Biochemist: The target is a leukotriene A4 hydrolase C-terminal domain-containing protein from Pseudomonadota, possibly just one domain of it.

Target sequence: IRSGYEQANSGAAAFIERVGRRKLILPIYAELVKTPKGLELAKQAFEKAKPGYHPITTASVQDMLAKAEAK

Starting nanobody: QVQLAESGGGLVQAGGSLRLSCAASGRTDNLFQEGWFRQAPGKERDFVAGILIFVDLTYYADSVKGRFTITRDNYKNTLYLQMDSLKPEDTAVYYCKGVYYDDDYGRTRDVWGQGTLVTVSS

A model of the two together, with the target as the first chain:
């Protein structure tokens, strides 16, 4: 049985994590993926940082990276 | 808002060293990326070195790898560029650039310093 961490992602906890101490992580990646060099950096940054991300954040960034790659 | 101020430029002989500083002030909590760019007379502004602050990831233009080192003091919010083995080709105005999330407008924004001149004489 997983911890209450995933149950807490019903919206409020995930929102607080995304907006709180780490600023808006998603806008950072959205900025990076605008260029081919930025996409390369975004992939490196994601691999380095993802152990500390909430699962919702990880999924959102993975989706952004996949969409940027297909273009 | 975020403000950037460069310092440390000057005249140096080829083979010498300089250290540039870029002090960030204002709402620096939202600053997630910084870098150095340079513009030689009659040329476009070129990338030199950068850092993704939020993951402490540094990256360099090929022309400066092994000679220049970018570092950041996160307590002082000051970005540094250590320039070693300087060449006349490194002569340029060096600019500090920051990228931050602007809470007031809900978007990322760029900010630039005023630049600092580095002259490398042969």
């Amino acid at each position: 049985i997983r911890s209450g961490y995933e149950q807490a992602n019903s919206g409020a906890a995930a929102f607080i994590e995304r907006v709180g101490r780490r600023k808006l992580i998603l806008p950072i990646y959205a900025e990076l993926v605008k260029t081919p060099k930025g996409l390369e950096l975004a992939k490196q940054a994601f691999e380095k940082a993802k152990p500390g991300y909430h699962p919702i954040t990880t999924a959102s960034v993975q989706d952004m990276l996949a969409k940027a790659e297909a273009k | 808002q975020v403000q950037l101020a460069e310092s440390g430029g000057g005249l140096v002989q080829a083979g010498g060293s300089l250290r540039l500083s870029c002090a960030a002030s204002g709402r620096t909590d939202n600053l997630f990326q910084e870098g150095w760019f340079r513009q030689a007379p009659g040329k476009e502004r070129d990338f030199v070195a950068g850092i993704l602050i939020f993951v402490d990831l540094t990256y360099y233009a090929d022309s400066v790898k092994g000679r220049f080192t970018i570092t950041r003091d996160n307590y002082k919010n000051t970005l540094y560029l250590q320039m070693d083995s300087l060449k006349p080709e490194d002569t340029a105005v060096y600019y500090c650039k920051g990228v931050y999330y602007d809470d007031d407008y809900g978007r990322t924004r760029d900010v630039w310093g005023q630049g600092t001149l580095v002259t490398v004489s042969s």

Where is the site?

Structural biologist: Mostly on helices, where the target's nonpolar Leu24, Pro27, Ile28, Leu32, Leu41 and Ala45 lie alongside Glu31, Gln44 and Lys48. Numbering is sequential along each chain, with no antibody scheme. All structures and binding effects here are computed and would need testing at the bench.

Biochemist: What does L31I/F54N do to the nanobody?

Structural biologist: Leu31 in CDR1 has no lasting target contact, while Phe54 in CDR2 rests against target Ile28 and Tyr29. The pair is predicted to be very harmful. No reliable binding pose emerges, plausibly because a small polar amide cannot cover that nonpolar patch.

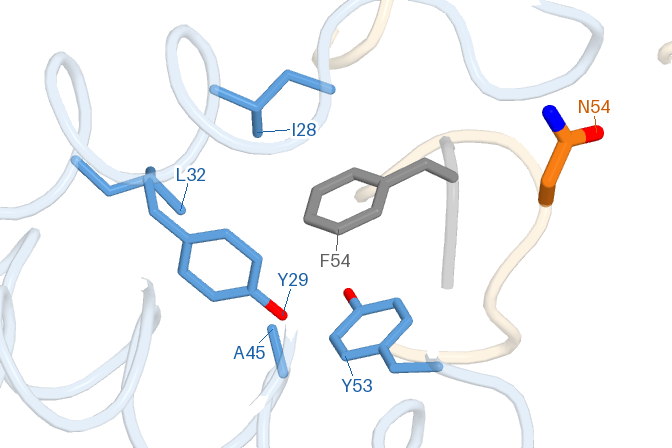
F54N overlaid on the earlier pose near target Ile28 and Tyr29, with the old side chain gray, the new one orange and target residues blue. The close-ups each come from a single predicted structure, whose polar contacts are dashed; the text counts only contacts that most of the models share.

Biochemist: And N30L/Y101F?

Structural biologist: Asn30 in CDR1 has no regular partner, and Tyr101 in CDR3 touches target Leu24 and Pro27. This mutant is predicted to be harmless but no better, so we keep the starting design. The nanobody repositions, with Phe101 touching only Pro27 and Leu30 still unengaged. The tyrosine hydroxyl seems dispensable.

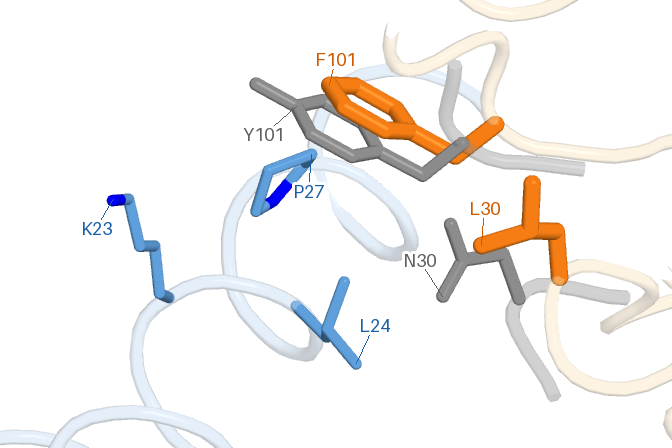
Y101F and N30L with target Lys23, Leu24 and Pro27.

Biochemist: What about L57S/Y101I?

Structural biologist: Leu57 in CDR2 leans on target Gln44, and Tyr101 on target Leu24 and Pro27. Replacing both this way is predicted to be severely harmful. The complex cannot be modelled with confidence. Serine may offer too little nonpolar surface, though Ile101 could share the blame.

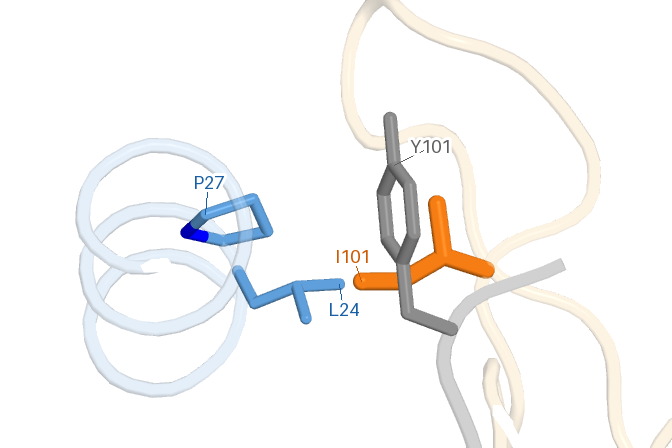
Y101I beside target Leu24 and Pro27.

Biochemist: How does D29N/Y101V fare?

Structural biologist: Asp29 in CDR1 makes no consistent contact, and Tyr101 again gives up its ring beside target Leu24 and Pro27. The combination is predicted to be helpful and becomes the best design so far. Val101 touches Pro27 in an altered pose, while Asn29 stays unengaged. A compact side chain may let the loop settle better, but removing the aspartate's charge could also matter.

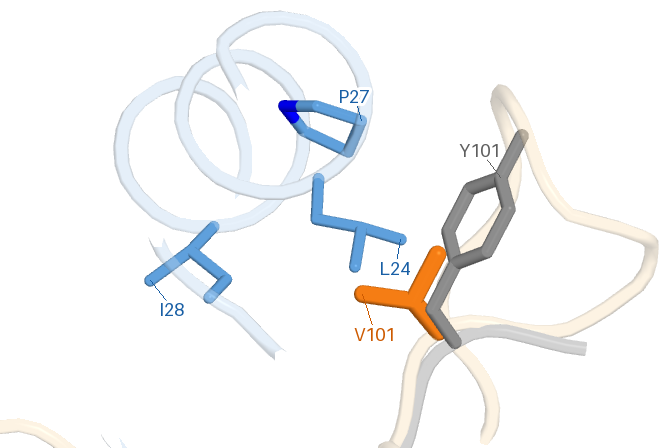
Y101V near target Leu24, Pro27 and Ile28, with the old binder overlaid on the new pose.

Biochemist: Building on that, what about Y105E/T108R in CDR3?

Structural biologist: Tyr105 lies against target Lys23, and Thr108 touches and hydrogen-bonds to target Glu31. Despite the apparent charge matches, the mutant is predicted to be harmful. Glu105 finds no partner, and Arg108 touches Glu31 without the hydrogen bond. The binder moves, bringing its Phe32 onto target Leu32 and its Asp110 away from like-charged Glu31, but these gains apparently do not offset the losses.

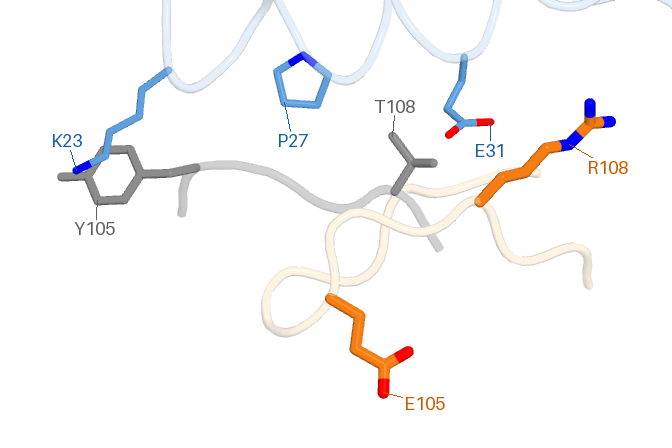
T108R and Y105E with target Lys23, Pro27 and Glu31.

Biochemist: What happens with F32M/V101W?

Structural biologist: Phe32 in CDR1 meets target Ile28 and Glu31, while Val101 meets target Pro27. The prediction is that this is very harmful. There is no dependable pose to inspect. Flexible methionine may be a poor replacement for a flat ring, or tryptophan may crowd Pro27.

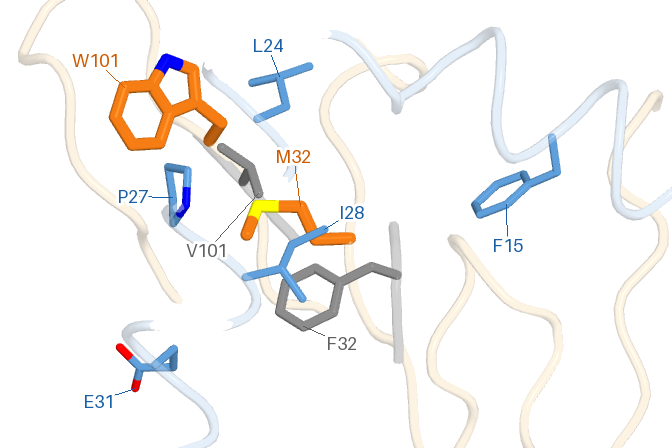
F32M and V101W near target Pro27, Ile28 and Glu31.

Biochemist: And F54L/Y59T in CDR2?

Structural biologist: Phe54 now reaches target Ile28, Tyr29, Leu32 and Ala45, and Tyr59 covers target Leu41. Shrinking both is predicted to be highly harmful. Their placement becomes uncertain, probably because too much nonpolar contact disappears, though neither ring is tested alone.

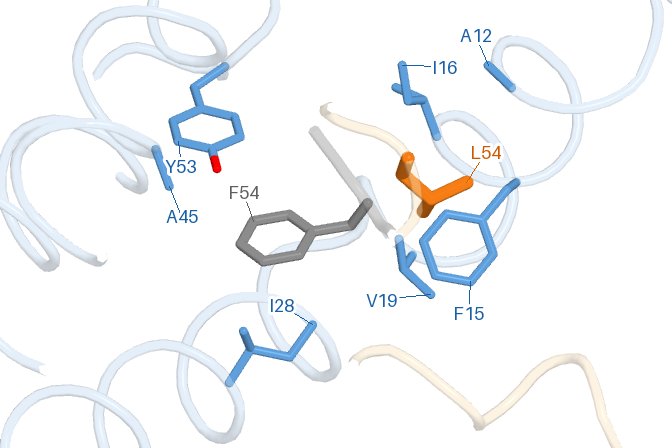
F54L overlaid on the earlier pose near target Phe15, Ile28 and Ala45.

Biochemist: How about F32I/L57W/V101M?

Structural biologist: Phe32 contacts target Ile28 and Glu31, Leu57 contacts target Gln44, and Val101 contacts target Pro27. Together these substitutions are predicted to be very harmful. No convincing complex forms. All three new side chains are hydrophobic, which suggests that shape matters too.

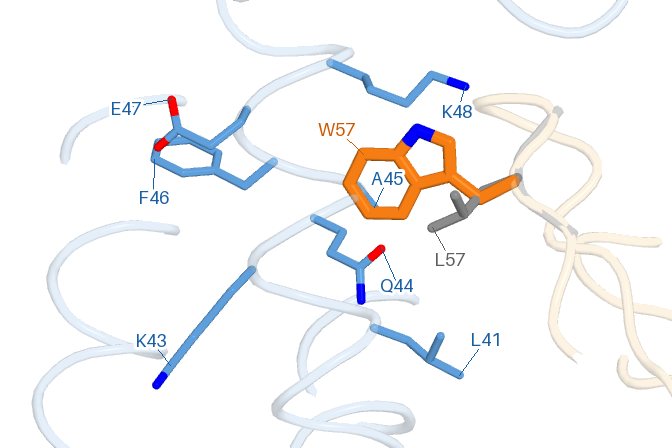
L57W overlaid on the earlier pose near target Gln44, Ala45 and Lys48.

Biochemist: What does F32L/Q33L/Y105W give?

Structural biologist: Phe32 sits against target Ile28 and Glu31, its neighbour Gln33 grazes target Leu32, and Tyr105 touches target Lys23. This set is predicted to be severely harmful. The binding mode is unresolved, as in both earlier mutants lacking a ring at binder position 32. That hints at a need for an aromatic residue, although other substitutions accompany each loss.

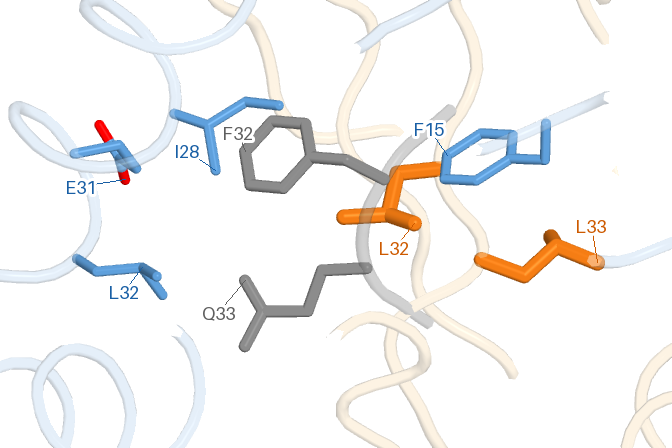
F32L and Q33L overlaid on the earlier pose near target Ile28, Glu31 and Leu32.

Biochemist: And F32W/L57I?

Structural biologist: The outgoing Phe32 touches target Ile28 and Glu31, and Leu57 touches only target Gln44. This pair is predicted to be helpful, making it the best design so far. Trp32 keeps both partners and adds target Leu32, which binder Phe54 relinquishes. Ile57 spans target Gln44, Ala45 and Lys48, and binder Asp110 no longer sits near Glu31. Broader packing and less charge repulsion could both contribute.

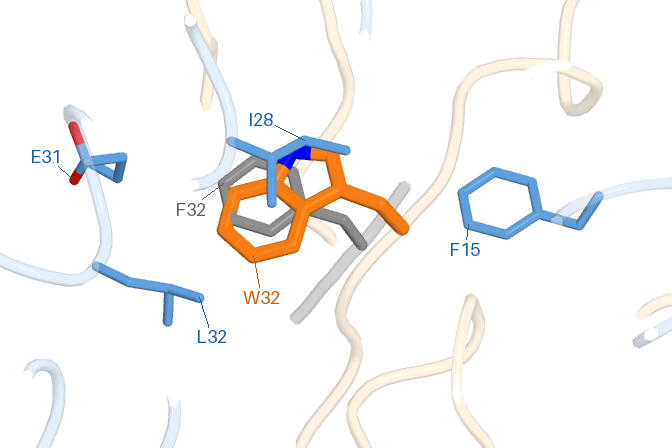
F32W with target Phe15, Ile28, Glu31 and Leu32.

Biochemist: From there, what about I57L/T108V?

Structural biologist: Ile57 lies along target Gln44, Ala45 and Lys48, while Thr108 hydrogen-bonds to target Glu31. The change is predicted to be harmless, with no gain, so Ile57 and Thr108 stay. Leu57 retains only Gln44, and Val108 trades the hydrogen bond for contact with target Pro27 while still touching Glu31. Either the effects cancel, or neither Ile57's extra reach nor that bond is essential here.

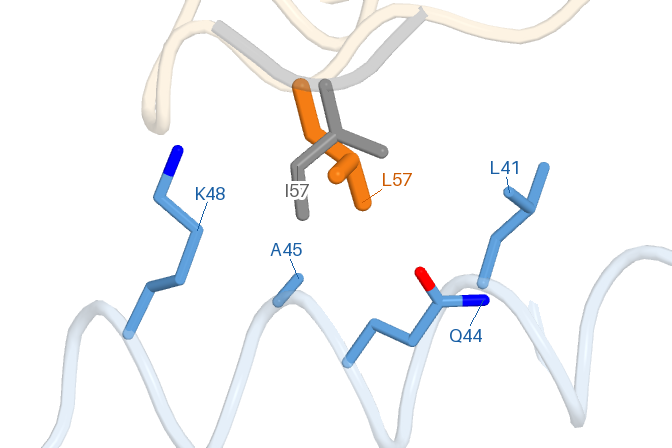
I57L with target Leu41, Gln44, Ala45 and Lys48.

Biochemist: How does F54R/R107Y come out?

Structural biologist: Phe54 nestles among target Phe15, Val19, Ile28, Tyr29 and Ala45, whereas Arg107 in CDR3 has no lasting contact. The swap is predicted to be very harmful. It yields no trustworthy pose. Burying a charge in that hydrophobic patch is a likely cost, though Arg107's loss may count too.

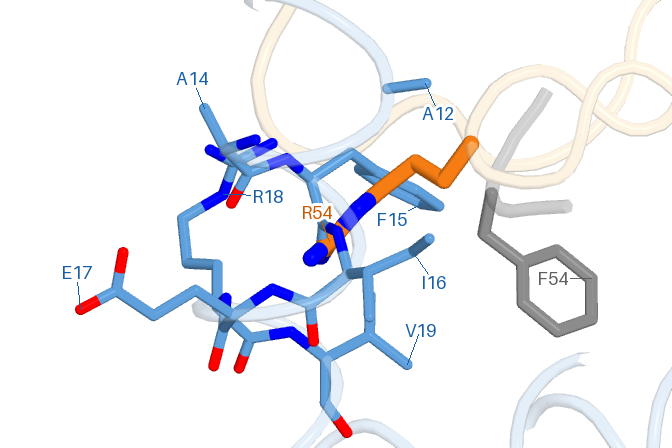
F54R overlaid on the earlier pose near target Phe15, Ile16 and Val19.

Biochemist: And I57A/R107W?

Structural biologist: Ile57 covers target Gln44, Ala45 and Lys48, and Arg107 has no regular target partner. This mutant is predicted to be highly harmful. The nanobody cannot be placed reliably. Alanine, like serine earlier, may be too short to cover the helix, but Arg107 could also have a role that its contacts do not reveal.

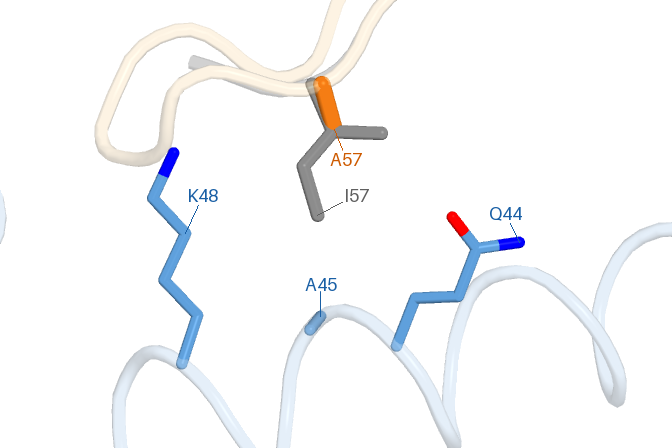
I57A overlaid on the earlier pose beside target Gln44, Ala45 and Lys48.

Biochemist: What about L52V/V101Y?

Structural biologist: Leu52 in CDR2 bridges target Leu32 and Leu41, and Val101 touches target Leu24 and Pro27. Severely harmful is the prediction, with no well-defined complex. Valine may be too short to bridge the two leucines. Tyr101 is compatible with a pose in the starting design, which casts suspicion on Val52 without isolating it.

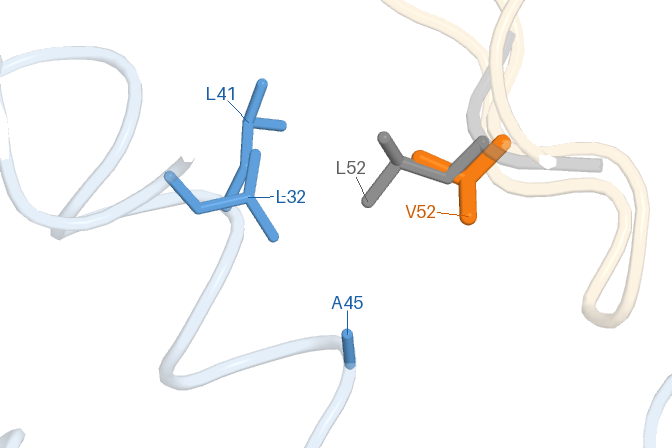
L52V overlaid on the earlier pose near target Leu32, Leu41 and Ala45.

Biochemist: What does V99T/D103K/Y105L do in CDR3?

Structural biologist: Val99 and, by now, Tyr105 make no consistent target contact, while Asp103 only brushes target Leu24. The trio is predicted to be helpful and becomes the best design so far. Lys103 rests against Leu24, presumably through the hydrocarbon part of its long side chain. Thr99 and Leu105 remain unengaged but might influence the loop's shape, so lysine cannot take sole credit.

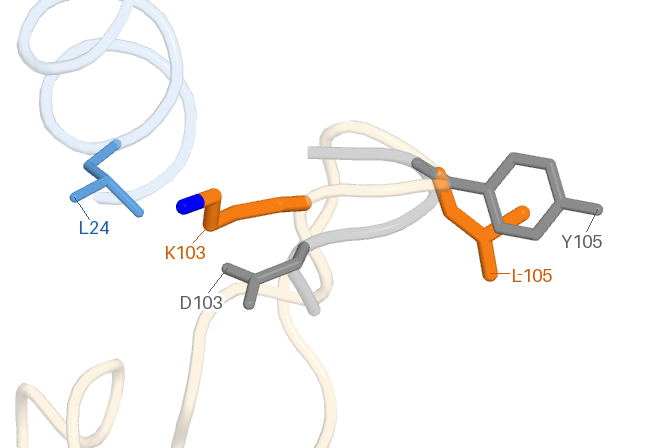
D103K and Y105L with target Leu24.

Biochemist: And V101Y/T108V?

Structural biologist: Val101 now fits against target Leu24, Pro27 and Ile28. Thr108 touches target Pro27 and Glu31, hydrogen-bonding to the latter. This pair is predicted to be harmful. The nanobody reorients, leaving Tyr101 with only Pro27 and Val108 with only Glu31, without that bond. A new backbone hydrogen bond between binder Asp56 and target Lys48 does not make up for it. Since T108V is tolerated alongside I57L, the bulky tyrosine is the likelier cause.

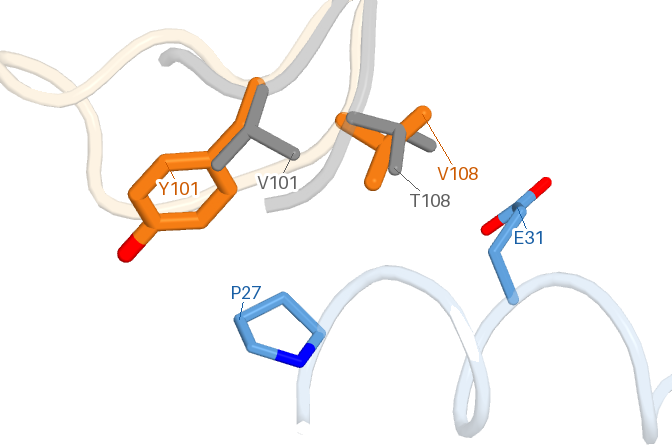
V101Y and T108V near target Pro27 and Glu31, with the old binder overlaid on the new pose.

Biochemist: Which design comes out best overall?

Structural biologist: The one carrying D29N/F32W/L57I/V99T/Y101V/D103K/Y105L. It is predicted to be far better than the start, with moderate confidence in its interface.

Final sequence: QVQLAESGGGLVQAGGSLRLSCAASGRTNNLWQEGWFRQAPGKERDFVAGILIFVDITYYADSVKGRFTITRDNYKNTLYLQMDSLKPEDTAVYYCKGTYVDKDLGRTRDVWGQGTLVTVSS

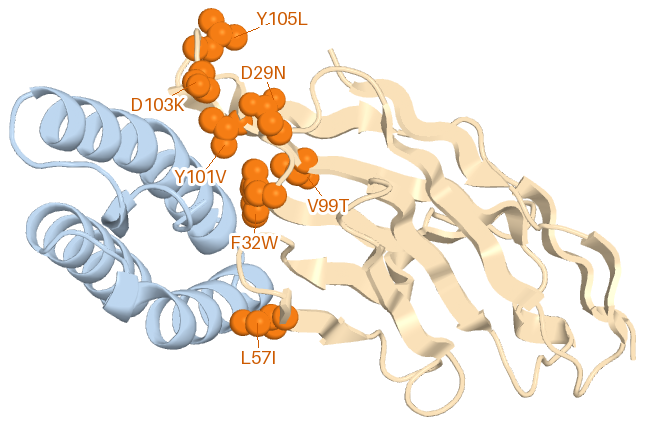
The whole final complex, with the target pale blue, the binder pale orange and side chains that differ from the start as orange spheres.

Biochemist: So what does this target want from a binder?

Structural biologist: The predictions favor well-fitted nonpolar contact across its helices, though every mutant combines substitutions, so individual preferences are inferences. They favor aromatic side chains at binder positions 32 and 54: tryptophan over target Ile28, Glu31 and Leu32, and phenylalanine against target Ile28 and Ala45.

Elsewhere in CDR2, they favor keeping Leu52 on target Leu32, Tyr59 on target Leu41, and isoleucine or leucine at 57 beside target Gln44. Binder Val55, never varied, touches target Ala45 and makes a backbone hydrogen bond to target Lys48.

In CDR3, they favor compact Val101 against target Leu24, Pro27 and Ile28, with Lys103 reaching Leu24. Thr108 offers a hydrogen bond to target Glu31, although valine can be tolerated there.

They argue against losing the rings at binder positions 32 and 54, putting polar or charged groups at 54, shortening 52, 57 or 59, restoring bulk at 101, and assuming that an opposite charge near target Lys23 or Glu31 will help.